The target is the Fe2OG dioxygenase domain of azadirone synthase LFS from Melia azedarach. Its site combines a hydrophobic surface with an exposed strand edge and nearby charged residues. The starting design, a 91-residue minibinder, meets it with two helices and two strands.

Target sequence: ANANYTNMFHYGVHGANLLKDVVGTTPHCDLNLFTLLATDDIWGLQICREKNAESQVWEAIAPVKGAYIVNVGDMLEMLTNGIFRSILHRVVFNQERYSTGTFICP

Starting design: MERKIRLDEPDGRITLDEFARRARDPATRAAAIELFPYLVARYVLPNIDPAEEFIVRVEERPSRDPDFINATLYITRPSGKVVLPYEKYRQ

Predicted complex (target, then binder):
Amino acid sequence: ANANYTNMFHYGVHGANLLKDVVGTTPHCDLNLFTLLATDDIWGLQICREKNAESQVWEAIAPVKGAYIVNVGDMLEMLTNGIFRSILHRVVFNQERYSTGTFICP
Amino acid sequence: MERKIRLDEPDGRITLDEFARRARDPATRAAAIELFPYLVARYVLPNIDPAEEFIVRVEERPSRDPDFINATLYITRPSGKVVLPYEKYRQ
């Protein structure tokens, strides 16, 4: 049976001057098969496509209302012998932000 | 590039095991890139209508490692909207 689950994520802002970005999650890869991410219109998701590079390059992913952004997880990387590689990602934001993640765990 | 897919198409029968086998094999791995949206669409909703259309967009980038698939998948249900928690409380 599948052990899929959905989490809601709130990235809050407290009375602070938001002239700088705040780390919402530190860089990581998801352990599951893949994750369906849905966000509001606020930028925050960044990915590193070349996670094993000597100097990592982080790319901001534009929010797409009504769409899931699909992050490959460690399980799919293992099953495909590294051909579909898990996505190193983080959240950095400067406005209140919400998202959901549906973690697919077959 | 955007395209429309439905799970009632032949590719919608793809299983995780078959997908993984094709991805591992250099002779079929390019086809696995085309199959990935079908695999994902199975998990968007637990009781998917096989005739429901999904709009999928794959953004590919050149990879420094030619064995690495460097792409981002976006998948949209035209008939559905993801309900975010703050939208629920605002509405």

Nobody has measured binding here; every structure and outcome is a computed prediction. Each variant is made from, and compared with, the best design so far, called the working design.

## Variant 1

Q: What does L39H/F68M do to the interaction with the target?

A: It is predicted to loosen it. In the binder's second helix, L39 packs against target F34, which the more polar histidine only grazes. M68 keeps the contact with target R85, but the first helix loses packing, and we discard the pair.

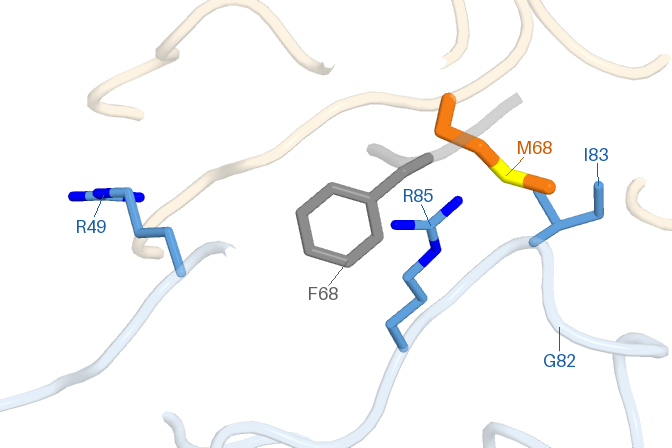
F68M near target R49, I83 and R85, with the old side chain gray, the new one orange and target residues blue. These views use one predicted model apiece and draw its polar contacts as dashes; the discussion ignores those that don't recur across predictions.

## Variant 2

Q: Which binds more tightly, D65H/Y86K or the working design?

A: The variant, by prediction. Yet the binder's loop residue 65 gives up a salt bridge to target R85, and its strand residue 86 nearly lets go of target Y98. The contacts do not explain the gain. Both changes are carried forward.

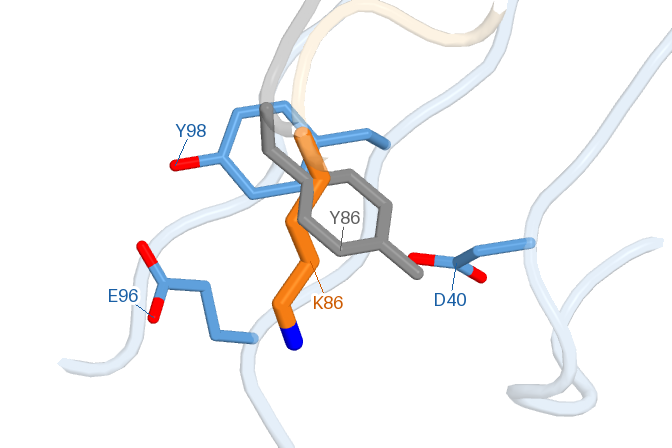
Y86K near target D40, E96 and Y98.

## Variant 3

Q: Might A23Q/I69L bind more poorly?

A: Yes, far poorer binding is expected, with no reliable placement of the binder. Its small A23 had nestled against target T80 and F84, and I69 against target I83 and F84. Either replacement might spoil that fit.

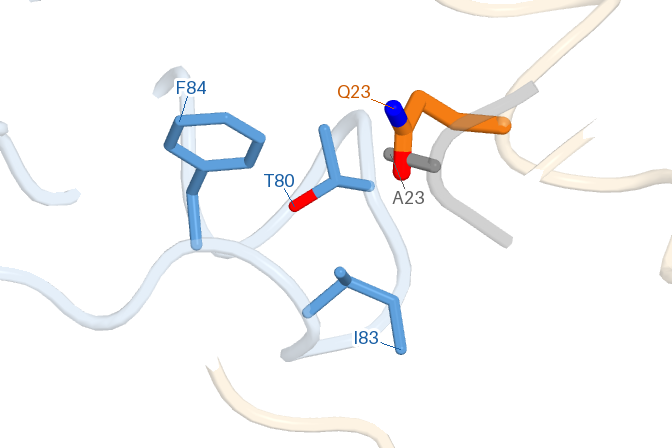
A23Q near target T80, I83 and F84.

## Variant 4

Q: What is the predicted effect of I33S/L84M on binding?

A: Negative. Binder position 33 only brushes target F84, before and after. In the last strand, L84 rests on target A38, T39 and D40, whereas methionine merely skims target T100. That lost packing may be the cost.

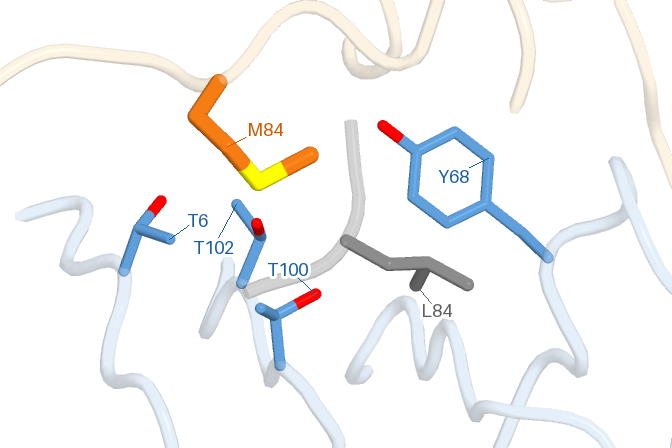
L84M near target Y68, T100 and T102, with the old binder laid onto the new pose.

## Variant 5

Q: Would you expect I69E/L84K to destabilise the complex?

A: Yes, it is predicted to be less stable. The binder shifts, and E69 forms salt bridges with target R49 and R85 in place of isoleucine's packing on target I83 and F84. K84 finds no lasting partner. The new charge pairs apparently cannot repay the lost hydrophobic contact.

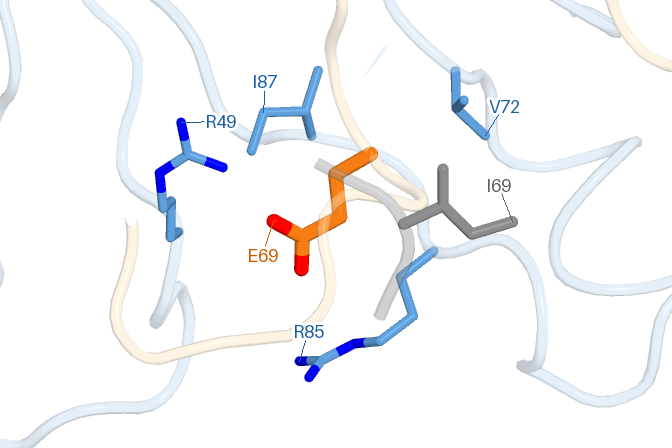
I69E near target R49, V72, R85 and I87, with the old binder laid onto the new pose.

## Variant 6

Q: Is R24A/Y74H a gain or a loss for binding?

A: Seemingly a large loss, as the prediction settles on no dependable arrangement. Binder R24 had hydrogen-bonded to the backbone of target L79, which alanine's side chain cannot do. Binder Y74 had covered target V64 and I69, which may suit the smaller, polar histidine less.

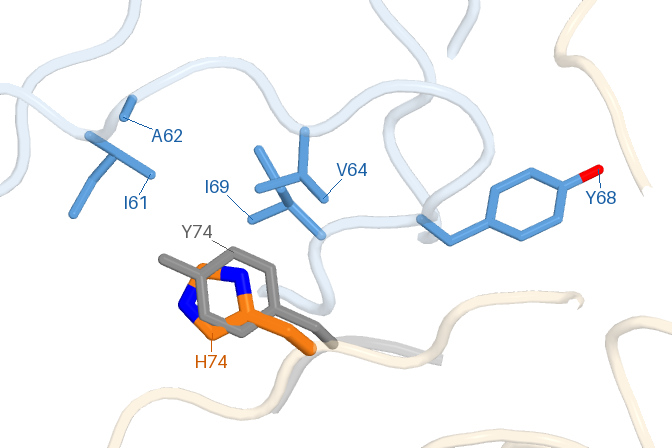
Y74H near target I61, V64 and I69.

## Variant 7

Q: What does L16F/F19A do to the interaction?

A: It loosens it greatly in the model, leaving the binder's position uncertain. In the first helix, L16 had touched target L33 and L79, and F19 target L76 and F84. Adding a ring at one position and removing one at the other probably mismatches this hydrophobic surface.

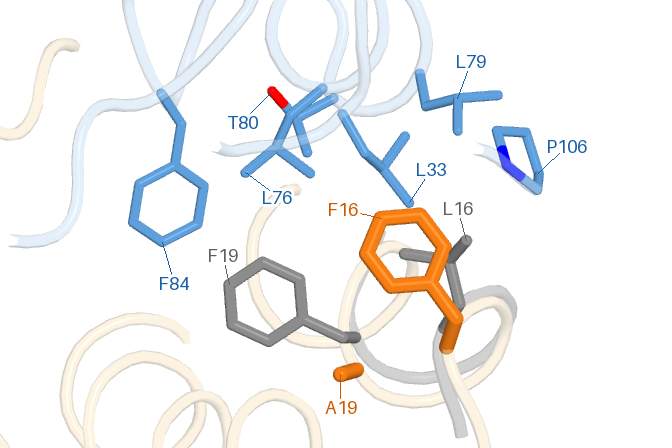
L16F/F19A near target L33, L76, L79 and F84.

## Variant 8

Q: Which binds more tightly, A23I/I75V or the working design?

A: The working design is predicted to. The binder's larger I23 reaches target I83, but its F19 loses target L76, which suggests crowding. V75 keeps the backbone hydrogen bond to target Y68 but loses the packing against it.

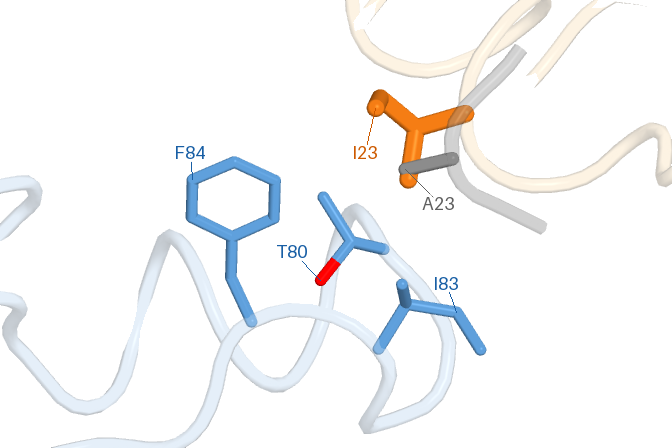
A23I near target T80, I83 and F84.

## Variant 9

Q: Might L16M/F36G bind more poorly?

A: Yes, much weaker binding is expected, and no convincing complex emerges. Binder F36 had spanned target V70, V72, L76 and F84. Glycine offers no side chain and tends to weaken helices, making it the likelier culprit, although M16 may also disturb the fit against target L33 and L79.

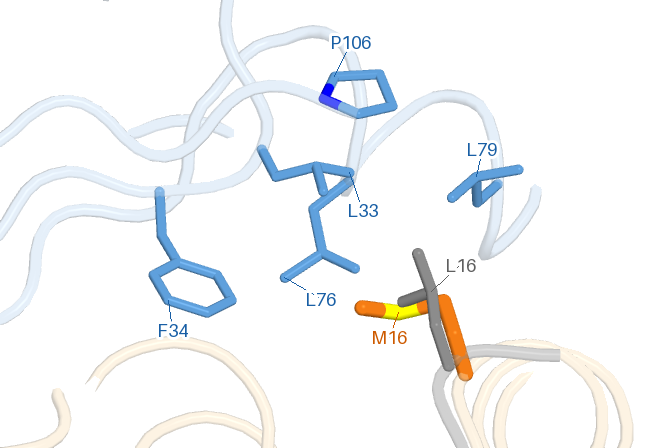
L16M near target L33, L76 and L79.

## Variant 10

Q: What is the predicted effect of L73N/K86W?

A: Neutral. Binder N73 keeps the backbone pairing with target V70 and adds a hydrogen bond. W86 spreads over target M8, Y98 and nearby residues, where lysine hardly touched. Losses along the second helix may offset this, and the working design stands.

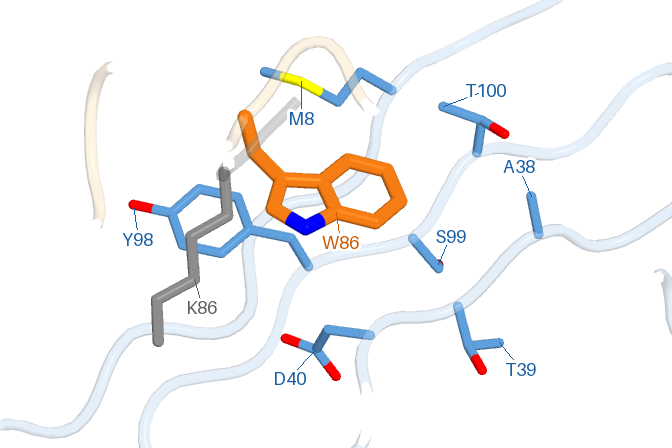
K86W near target M8, A38, D40, Y98 and T100.

## Variant 11

Q: Would you expect I69W/T72D to destabilise the complex?

A: Yes, severely, according to the prediction. The binder moves, and its bulky W69 retains target F84 but loses the backbone bond to target I83. D72 might seem a natural partner for target R49, yet it loses threonine's hydrogen bond and gains nothing steady. Binder L73 also unpairs from target V70.

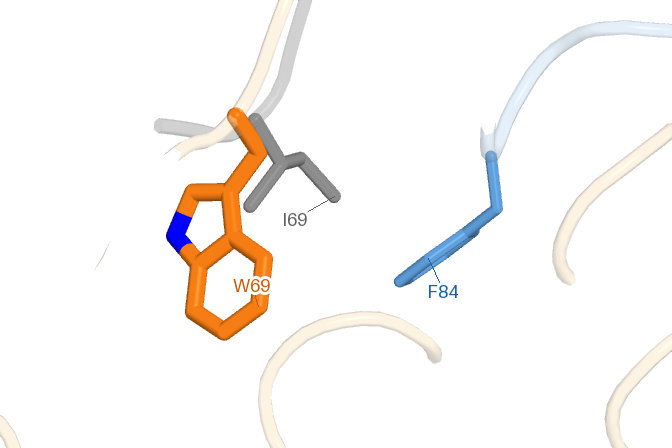
I69W near target F84, with the old binder laid onto the new pose.

## Variant 12

Q: Is F36L/P85V a gain or a loss for binding?

A: A predicted gain, with a shift in pose. Binder L36 leaves phenylalanine's partners for target F34, and V85 moves from target M8, Y98 and T100 to target V70. Binder Y43 gains target L33 and P106.

Valine suits a strand and restores the backbone NH that proline lacks, which may help the last strand lie along the target's edge. We cannot divide the credit, and both changes are carried forward.

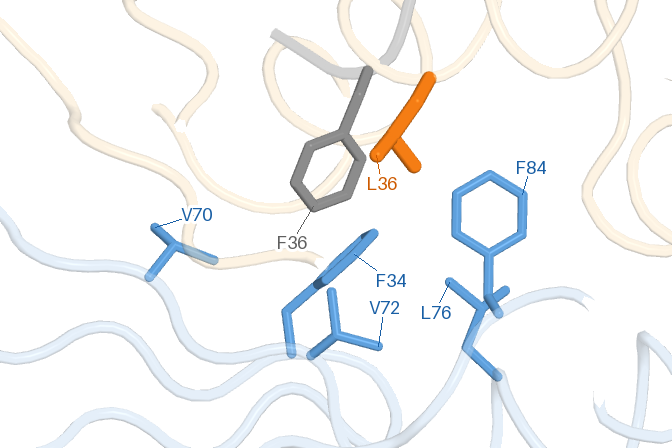
F36L near target F34, V70, V72, L76 and F84.

## Variant 13

Q: What does V82K/K88T do to the interaction?

A: It is predicted to tighten it. Binder K82 keeps the backbone bond to target Y68, adds one to target G66 and packs on target A67. T88 retains backbone pairing with target R85 but surrenders lysine's salt bridge to target E50, which binder R64 takes up. This rearrangement may explain the gain, and we keep both changes.

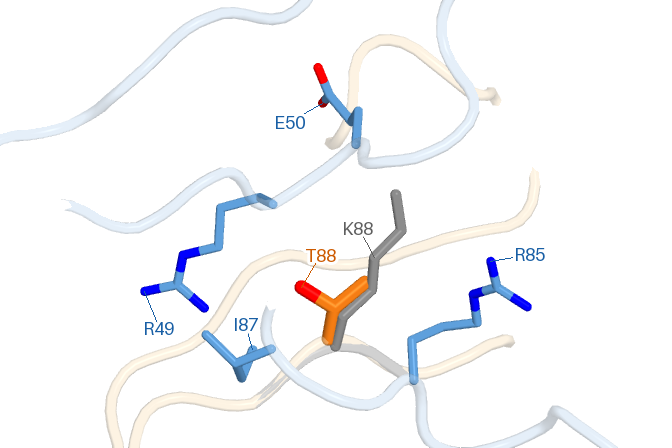
K88T near target R49, E50 and R85.

## Variant 14

Q: Which binds more tightly, L84F/E87F or the working design?

A: Neither; they look equivalent in the model. Binder F84 trades target I69 for target V64 and A67, and binder F87 reaches target F84, while binder Y43 loses packing. Both positions keep their backbone hydrogen bonds, perhaps explaining the tolerance. The working design stays.

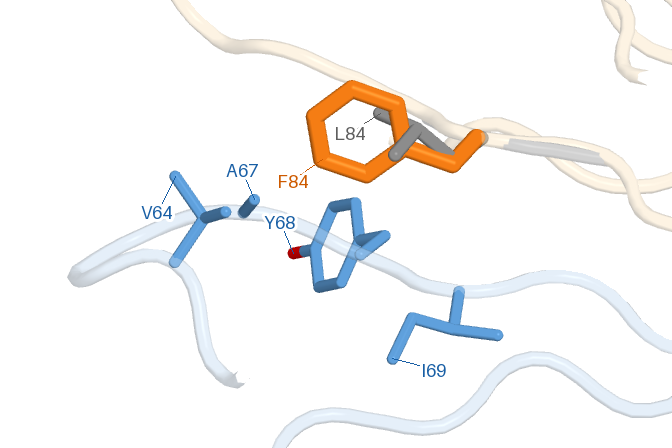
L84F near target V64, A67, Y68 and I69.

## Variant 15

Q: Might A20F/Y43V bind more poorly?

A: Yes, far worse binding is expected, with no trustworthy pose. Binder A20 had sat against target L79, where a ring may not fit. Valine is probably too short to replace binder Y43 across target L33, F34, I104 and P106.

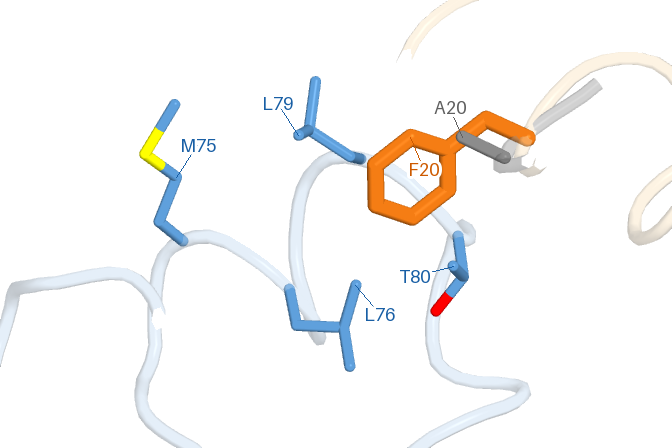
A20F near target L76, L79 and T80, with the variant laid onto the earlier design's pose.

## Variant 16

Q: What is the predicted effect of L16P/R24Y?

A: Negative, and strongly so. Binder P16 keeps target L33 but loses target L79, and proline can distort a helix. Y24 holds none of arginine's contacts with target L79, T80 and N81. The first helix thus seems to lose its grip at both positions.

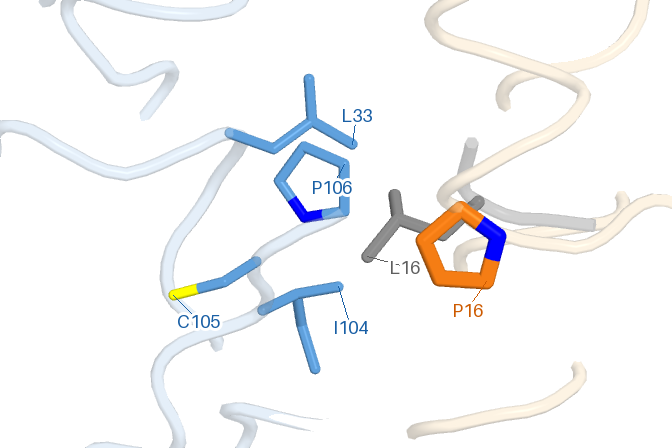
L16P near target L33, I104 and P106, with the old binder laid onto the new pose.

## Variant 17

Q: Would you expect R24L/R64Q to destabilise the complex?

A: Yes, lower stability is predicted. Binder L24 still packs on target T80 and N81 but loses the hydrogen bond to target L79. In the loop, Q64 stays against target E50 without the salt bridge or the bond to target S55's backbone. Either polar loss could matter.

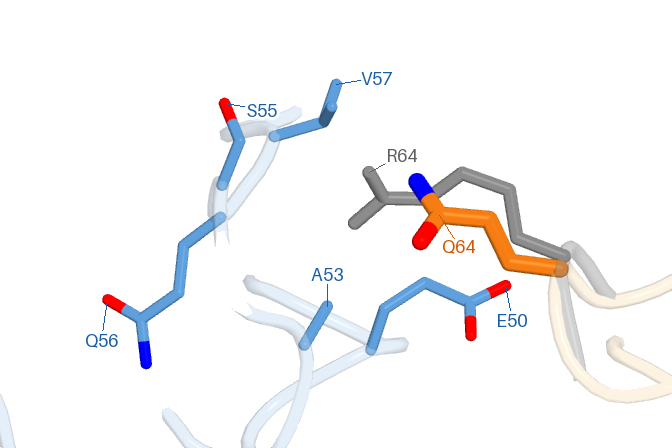
R64Q near target E50, A53 and S55.

## What the target wants

The best design is variant 13, combining F36L/D65H/V82K/P85V/Y86K/K88T. It is predicted to bind far better than the start, with a confidently modelled interface.

Final design: MERKIRLDEPDGRITLDEFARRARDPATRAAAIELLPYLVARYVLPNIDPAEEFIVRVEERPSRHPDFINATLYITRPSGKKVLVKETYRQ

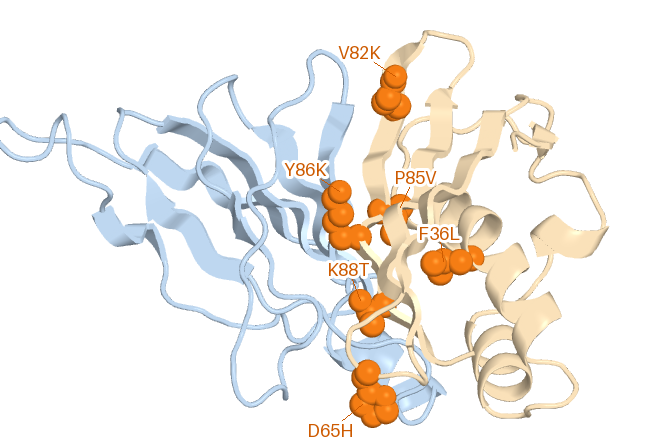
The final complex, with the target pale blue, the binder pale orange and side chains that differ from the start as orange spheres.

Since the changes came in pairs, lessons about single positions remain inferences. The predictions favor hydrophobic helix faces over target L33, F34, L76, L79 and F84. The binder supplies leucine at 16, 36 and 39, aromatic rings at 19 and 43, and small alanines at 20 and 23.

They also favor a binder strand, from 82 to 90, whose backbone pairs with target G66, Y68, V70, I83 and R85, with valine at 85 and some apparent freedom of side chain at 84 and 87. Around this, binder R24 bonds to target L79's backbone, R64 pairs with target E50, and T72 bonds to target R49.

The predictions argue against enlarging those alanines, shrinking those rings, putting proline or glycine in the contacting helices, or removing those arginines. An added salt bridge or a broader side chain is not enough if packing elsewhere pays for it.